# Side-chain swaps in an antibody against bacterioferritin-associated ferredoxin

Target, bacterioferritin-associated ferredoxin from Pseudomonadaceae: MYVCLCTGVTDGQIRDAIYDGCCSYREVRQATGVASQCGKCACLAKQVVRETLTELQSSQPAIPYPVEFNVA

Starting Fv, with heavy (HC) and light (LC) chains each numbered sequentially: VH: QVQLQQSGAELVKPGASVKLSCTPSGFTITKSLMQWVKQRPEQGLEWIGRIYPGTGLIKYDPKFQGKATITADTSSNTAYLQLSSLTSEDTAVYYCASPRRYSYGMELMSYWGQGTTVTVSS VL: DIEMTQSPSSLGVSVGEKVTMSCKSSQNLFDDDDEINYLAWYQQKPGQSPKLLIYWASRRASGVPDRFTGTGSGTDFTLTISSVKAEDLAVYYCQQSLDDVDTFGAGTKLELK

The two are predicted to dock like this:
Amino acid sequence: MYVCLCTGVTDGQIRDAIYDGCCSYREVRQATGVASQCGKCACLAKQVVRETLTELQSSQPAIPYPVEFNVA
Amino acid sequence: QVQLQQSGAELVKPGASVKLSCTPSGFTITKSLMQWVKQRPEQGLEWIGRIYPGTGLIKYDPKFQGKATITADTSSNTAYLQLSSLTSEDTAVYYCASPRRYSYGMELMSYWGQGTTVTVSS
Amino acid sequence: DIEMTQSPSSLGVSVGEKVTMSCKSSQNLFDDDDEINYLAWYQQKPGQSPKLLIYWASRRASGVPDRFTGTGSGTDFTLTISSVKAEDLAVYYCQQSLDDVDTFGAGTKLELK
Repeated sequence: MYVCLCTGVTDGQIRDAIYDGCCSYREVRQATGVASQCGKCACLAKQVVRETLTELQSSQPAIPYPVEFNVA
Repeated sequence: QVQLQQSGAELVKPGASVKLSCTPSGFTITKSLMQWVKQRPEQGLEWIGRIYPGTGLIKYDPKFQGKATITADTSSNTAYLQLSSLTSEDTAVYYCASPRRYSYGMELMSYWGQGTTVTVSS
Repeated sequence: DIEMTQSPSSLGVSVGEKVTMSCKSSQNLFDDDDEINYLAWYQQKPGQSPKLLIYWASRRASGVPDRFTGTGSGTDFTLTISSVKAEDLAVYYCQQSLDDVDTFGAGTKLELK
């Protein structure tokens, strides 16, 4: 489903960016371009980001040291 | 072990173009991003731009619009920086850099290439 | 464009001294949504690629010694080296990454007396 019609960004693309290691709305915006043309979709985009991050945090144990993502 | 392997030094004439490459080992560029930085002899660092190869989204510092073209080839896992209409002002070392990404965030430029020296001379 | 101003341009110190250097931005680097100051510090030794020291104003990167401390918020940031070692001879750059164009400061050159 499209979150931002101006840029053509879907909720799936936002979730994929977070699964690939984005951990903030700002990082998602830079990676996907969501809400970059106008601010109208920023609220929905931020909501999708927040909900996705909350889901990931509740499904993962706390880690005392950082764990690096996406390293072969 | 993450490493960013950059292409070799270039000696080029004014008005020509050059295309520099940066190939990471240890991660896939579509899962990250690549940035380019210029450093003129005995000068500071200048951010050129960034590409997210997975989305194809690119951003340049306005100072480099028209001078620099950043691309990536996902099949070869390689990012490129092309410099056009070269002048003596383009003589510099060019670095690629990428983040170290963690579950809580990312370190923006943790991995750096060795740098590629471009020398523009008549 | 966010402008980054570093001072001093250079300074001379002796081994064991405490060193501070300043980085000021033309705009507030604190993002209310993320609650992060988007400011980083880099070290570049002669003939080497830059090395990340500090990100998010105050977080040390992996492998960076405790003697390096980042402080500050908003527009005013400080890098402190609590006890300088000979190996700390380098140029130190700050960088903002708040907006889409990630601007470096001009650098502070640390020289040993």

Every structure and binding outcome here is a prediction from a modeled interface, not a measurement.

## HC Y102S

Under HC Y102S, predicted affinity did not move. Neither tyrosine nor the smaller serine at this CDR-H3 position gave a reliable pose, and the starting design remained the template.

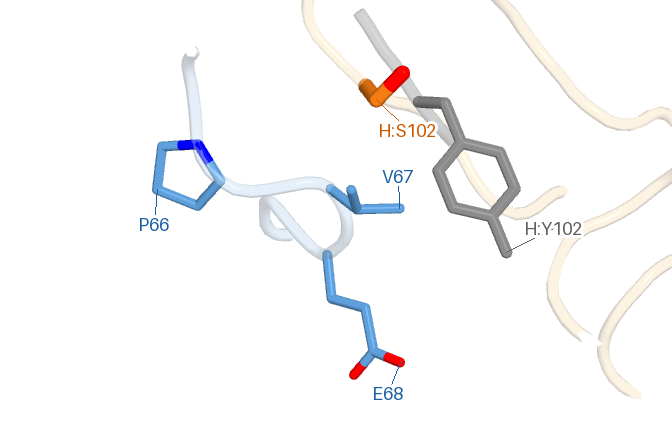
HC Y102S near target Pro66, Val67 and Glu68, with the old side chain gray, the new one orange and target residues blue. Dashes in these pictures mark polar contacts in a single prediction; some don't hold up in repeat predictions, and the text doesn't count them.

## HC G54R + HC S103G

HC G54R + HC S103G yielded a candidate predicted to match the template. Adding a charge to CDR-H2 and removing a hydroxyl from CDR-H3 left the pose unresolved, and neither swap was kept.

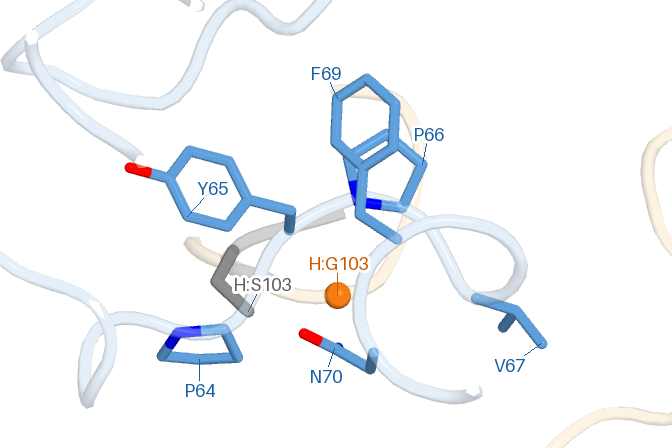
HC S103G near target Pro64, Tyr65, Pro66 and Phe69.

## HC L57I + LC Y38F

The predicted outcome for HC L57I + LC Y38F was a gain. A credible pose emerged, with HC Ile57 of CDR-H2 against target Thr32 and LC Phe38 of CDR-L1 against target Arg26. The altered branching or the less polar ring may have improved packing, but their effects were not separated. This candidate became the template.

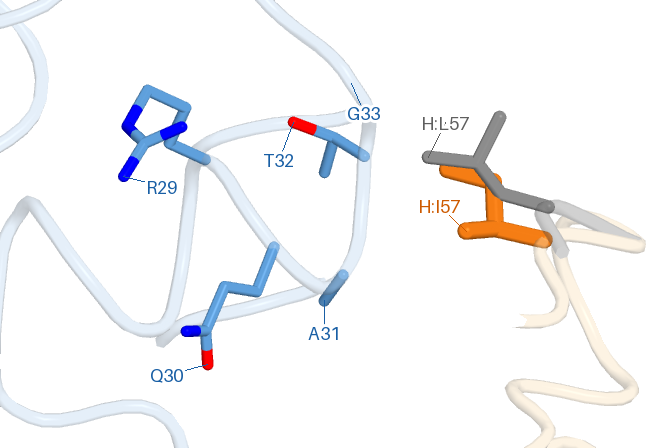
HC L57I beside target Arg29 through Gly33.

## HC G54R + HC E107I

When HC G54R + HC E107I was introduced, the modeled complex was weaker. Neither HC Gly54 nor HC Glu107, in CDR-H3, had held a steady contact, and the candidate had no dependable pose, so contacts did not explain the loss.

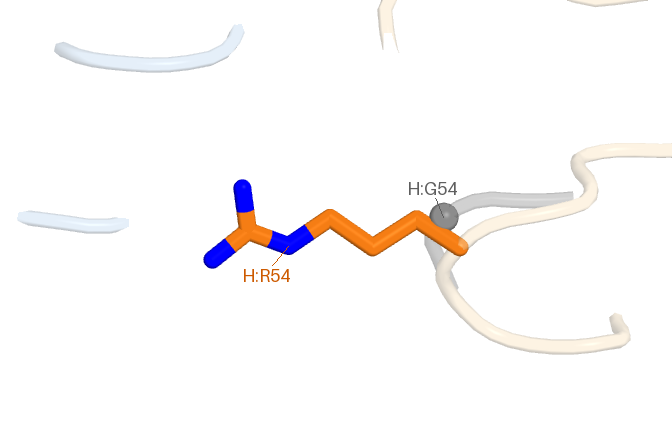
HC G54R laid onto the template's pose, with no target residue close enough to draw.

## HC E107I

For HC E107I alone, the affinity prediction pointed down. Replacing the acid with a branched hydrocarbon was enough to unsettle the pose, although the glutamate had no consistent target partner. The template stood.

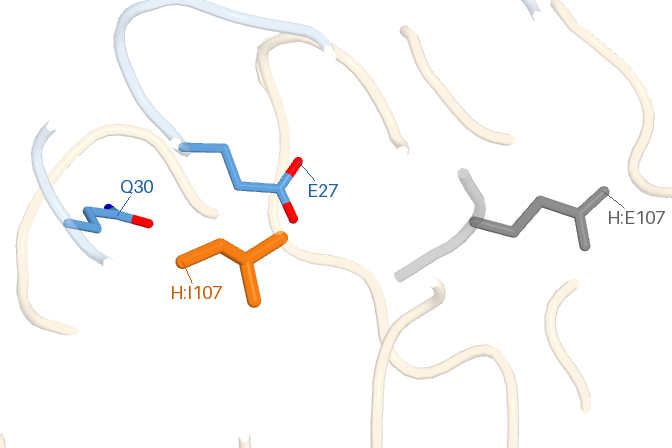
HC E107I laid onto the template's pose, near target Glu27 and Gln30.

## HC S103G

Under HC S103G, computed affinity held level. The serine had made no lasting contact, and the glycine only grazed target Pro64. HC Met106 gained packing against target Cys22 while HC Arg101 lost it against target Gly21, perhaps an even trade. The template was unchanged.

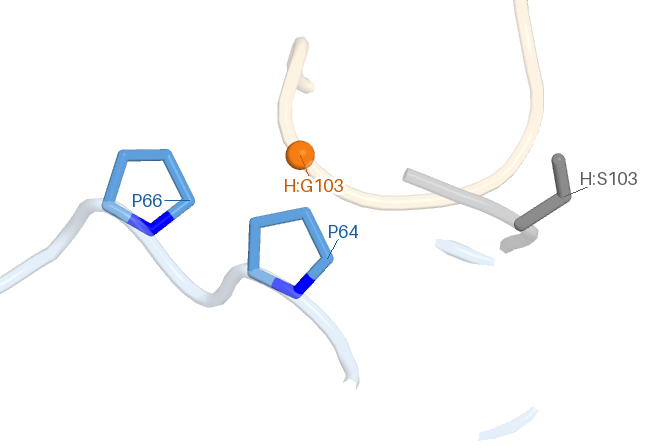
HC S103G near target Pro64 and Pro66, with the old binder laid onto the new pose.

## HC R101Y + LC L98F

HC R101Y + LC L98F yielded a far looser predicted binder, with no trustworthy pose. HC Arg101 in CDR-H3 had hydrogen-bonded to the backbone of target Asp20 and Gly21. LC Leu98 in CDR-L3 had held target Arg26 through packing and its own backbone. Lost arginine bonding or crowding by either ring could have been responsible.

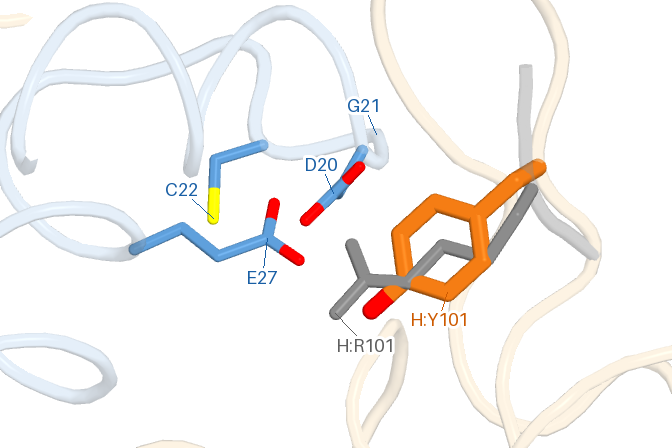
HC R101Y laid onto the template's pose, near target Asp20, Gly21, Cys22 and Glu27.

## LC Y55V + LC D100Y

The computed outcome for LC Y55V + LC D100Y was a large loss. Framework residue LC Tyr55 had rested on target Pro64, while LC Asp100 in CDR-L3 had brushed target Gln30. Aromatic rings pack well on proline, so valine may have fallen short, but the uncertain pose and paired swaps left the cause open.

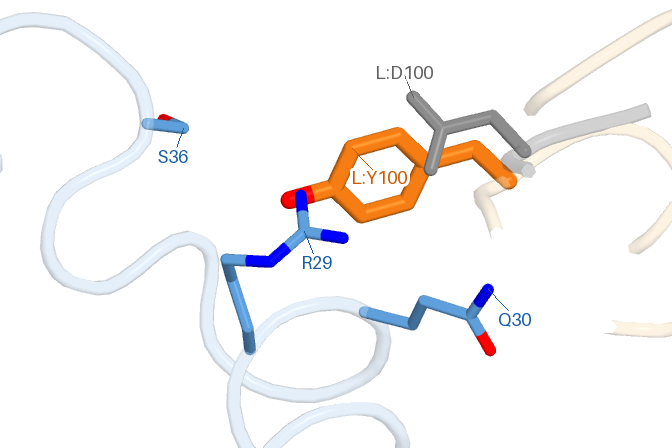
LC D100Y laid onto the template's pose, near target Arg29, Gln30 and Ser36.

## HC S103G + HC E107I + LC D102S

When HC S103G + HC E107I + LC D102S was introduced, the modeled complex was tighter. The pose shifted, and HC Ile107, unlike the glutamate, packed against target Glu27 and bonded to it through its backbone. HC Met106 engaged target Cys22 and Glu27, HC Arg50 bonded to target Gln30, and LC Glu35 left the like-charged target Glu68. HC Gly103 skimmed target Pro66, while LC position 102, in CDR-L3, had no steady contact before or after.

Removing an acid near target Glu27 plausibly helped, but only in context, since HC E107I alone had lost ground and HC S103G had been neutral. All three swaps entered the template.

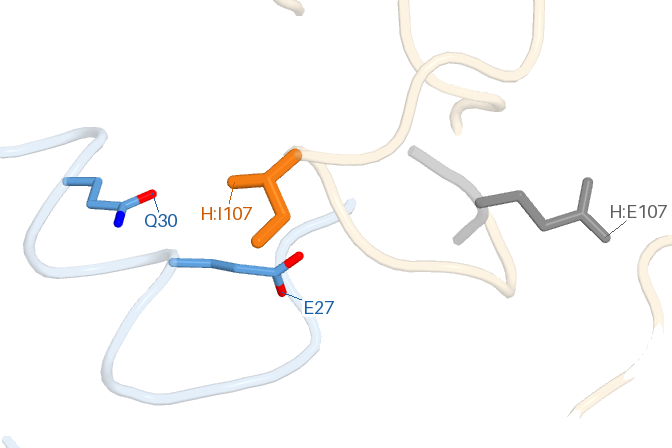
HC E107I near target Glu27 and Gln30, with the old binder laid onto the new pose.

## HC Y52W

For HC Y52W, the affinity prediction was flat. In CDR-H2, tryptophan kept tyrosine's packing against target Gln30 and Ala31 and also reached target Cys22. The site apparently accommodated a larger ring without rewarding it, and tyrosine stayed.

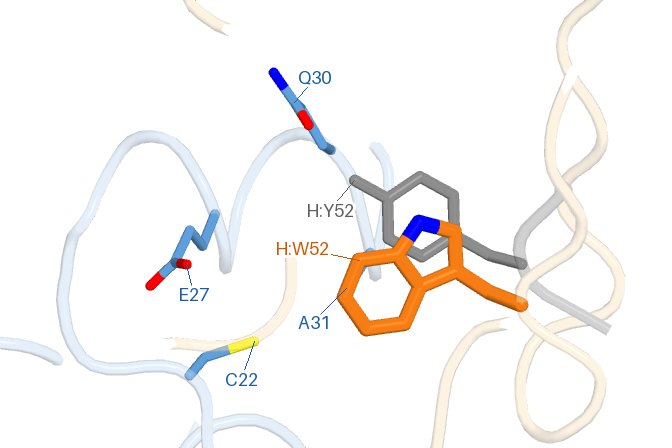
HC Y52W among target Cys22, Glu27, Gln30 and Ala31.

## HC Y52K + LC D100W

Under HC Y52K + LC D100W, predicted affinity fell sharply. In a different pose, HC Lys52 abandoned target Gln30 and Ala31 for target Asp20, Gly21 and the Tyr19 backbone. LC Trp100 hydrogen-bonded to target Gln30, which the aspartate had scarcely reached. The new bonds seemingly did not compensate for the old arrangement.

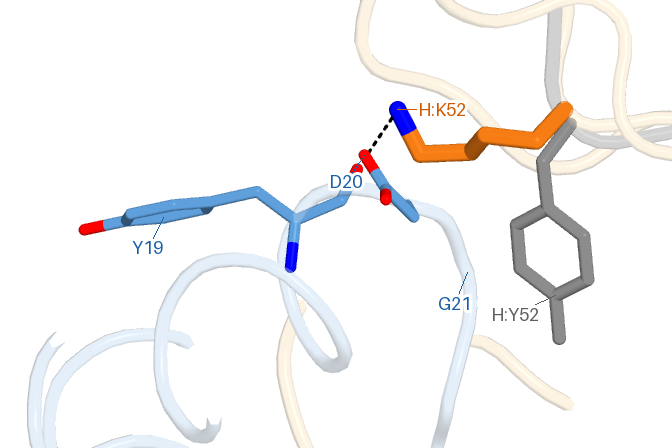
HC Y52K near target Tyr19, Asp20 and Gly21, with the old binder laid onto the new pose.

## HC Y52D + HC T55S

HC Y52D + HC T55S yielded a much looser predicted binder that could not be placed reliably. The swaps removed the HC Tyr52 ring and trimmed its CDR-H2 neighbor HC Thr55, which had bonded to the target Ala31 backbone. Lost aromatic packing was a plausible but unisolated cause.

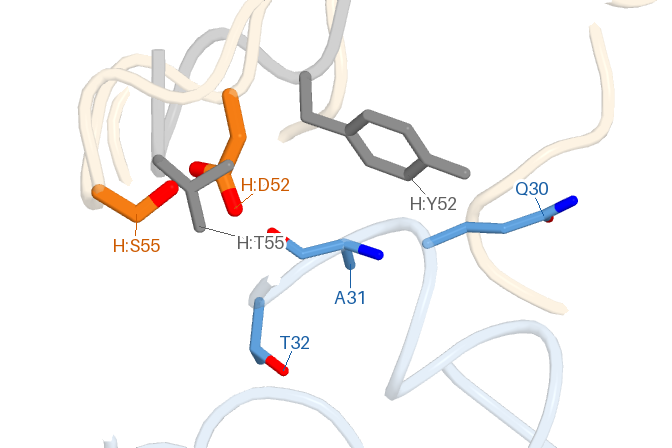
HC Y52D + HC T55S near target Gln30, Ala31 and Thr32.

## HC I107F

The predicted outcome for HC I107F was a gain. Isoleucine had contacted only target Glu27; phenylalanine gave up the backbone bond but covered both target Glu27 and Gln30, probably because a broad ring suited their methylene groups. HC Tyr52 gained packing against target Ala17 and Asp20 and a hydrogen bond to the latter, although HC Arg50 released target Gln30. The swap joined the template.

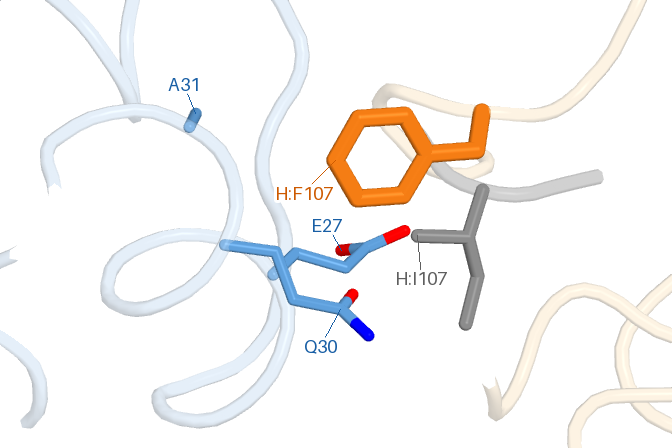
HC I107F beside target Glu27, Gln30 and Ala31.

## HC G54R

When HC G54R was introduced, modeled binding was essentially no different. Where glycine had lacked a partner, arginine formed salt bridges with target Asp16 and Asp20. The cost of desolvating and ordering the side chain may have canceled their benefit. Glycine was retained.

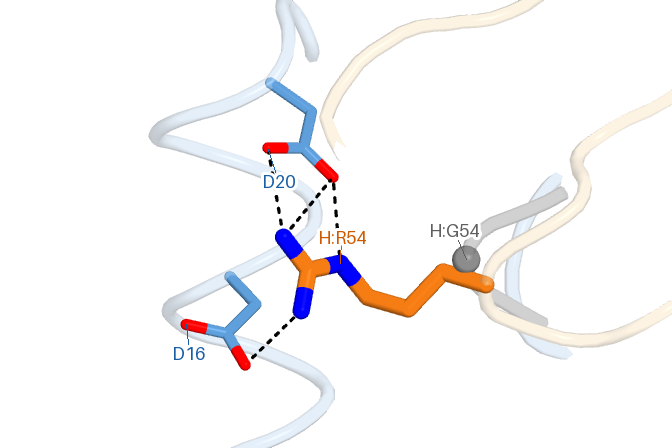
HC G54R beside target Asp16 and Asp20.

## HC T55N + LC D32E

For HC T55N + LC D32E, the affinity prediction pointed up. HC Asn55 preserved the bond to the target Ala31 backbone but lost threonine's packing against target Thr32. In CDR-L1, LC Glu32 just reached target Asn70, whereas the shorter aspartate had no steady contact. These small changes did not explain the gain, but both swaps joined the template.

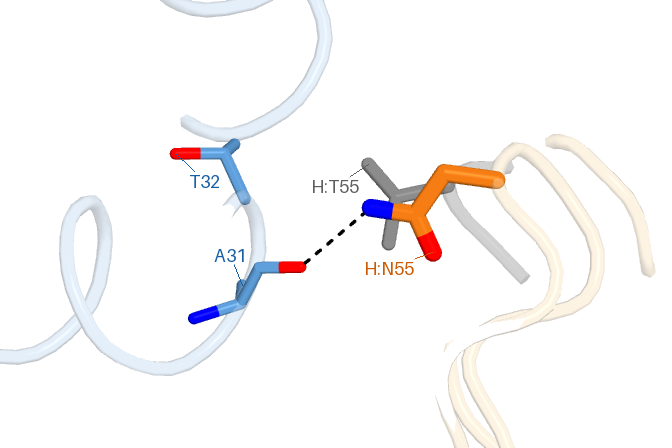
HC T55N beside target Ala31 and Thr32.

## HC Y52H + HC G105Q

Under HC Y52H + HC G105Q, computed affinity dropped steeply, and no convincing pose remained. HC Tyr52 had engaged target Ala17, Asp20 and Ala31, while HC Gly105 in CDR-H3 had bonded backbone to backbone with target Gly21. Histidine may have lacked reach, or glutamine may have crowded that close approach. The template stood.

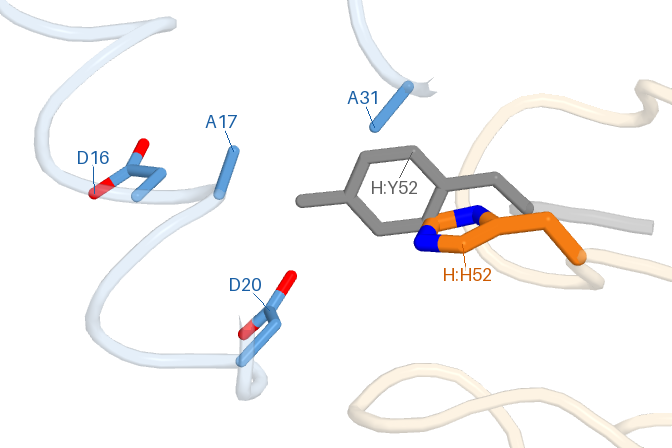
HC Y52H near target Asp16, Ala17, Asp20 and Ala31.

## The resulting design

The best design carried HC T55N + HC L57I + HC S103G + HC E107F + LC D32E + LC Y38F + LC D102S. It was predicted to bind far better than the start, with moderate confidence in its interface.

Final sequence: VH: QVQLQQSGAELVKPGASVKLSCTPSGFTITKSLMQWVKQRPEQGLEWIGRIYPGNGIIKYDPKFQGKATITADTSSNTAYLQLSSLTSEDTAVYYCASPRRYGYGMFLMSYWGQGTTVTVSS VL: DIEMTQSPSSLGVSVGEKVTMSCKSSQNLFDEDDEINFLAWYQQKPGQSPKLLIYWASRRASGVPDRFTGTGSGTDFTLTISSVKAEDLAVYYCQQSLDDVSTFGAGTKLELK

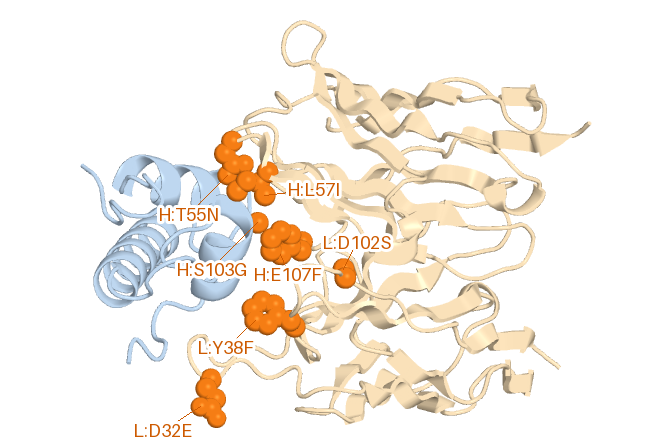
The final complex, with the target pale blue, the binder pale orange and side chains differing from the start as orange spheres.

## What the predictions favored

The predictions favored a CDR-H3 fitted closely to the target. HC Arg101 supplied a positive charge for target Asp20, and the backbones of HC Tyr102, Gly105 and Met106 bonded to target Tyr19 or Gly21. An aromatic ring at HC 107, over target Glu27, Gln30 and Ala31, was the only gain traced to a single swap. CDR-H2 did best with a large aromatic at HC 52, alongside a hydrogen-bond donor at HC 55 and isoleucine at HC 57.

The favored light chain met the target's basic residues. LC Asp31, Phe38 and Leu98 surrounded target Arg26, and LC Asp33 paired with target Lys46. LC Trp56 added aromatic packing against target Cys23 and Pro66.

The predictions argued against charged or smaller residues at HC 52, replacing HC Arg101, HC Gly105 or LC Tyr55, and aromatic bulk at LC 98 or LC 100, although each warning came from paired swaps. Extra contacts alone, even salt bridges, did not ensure tighter predicted binding.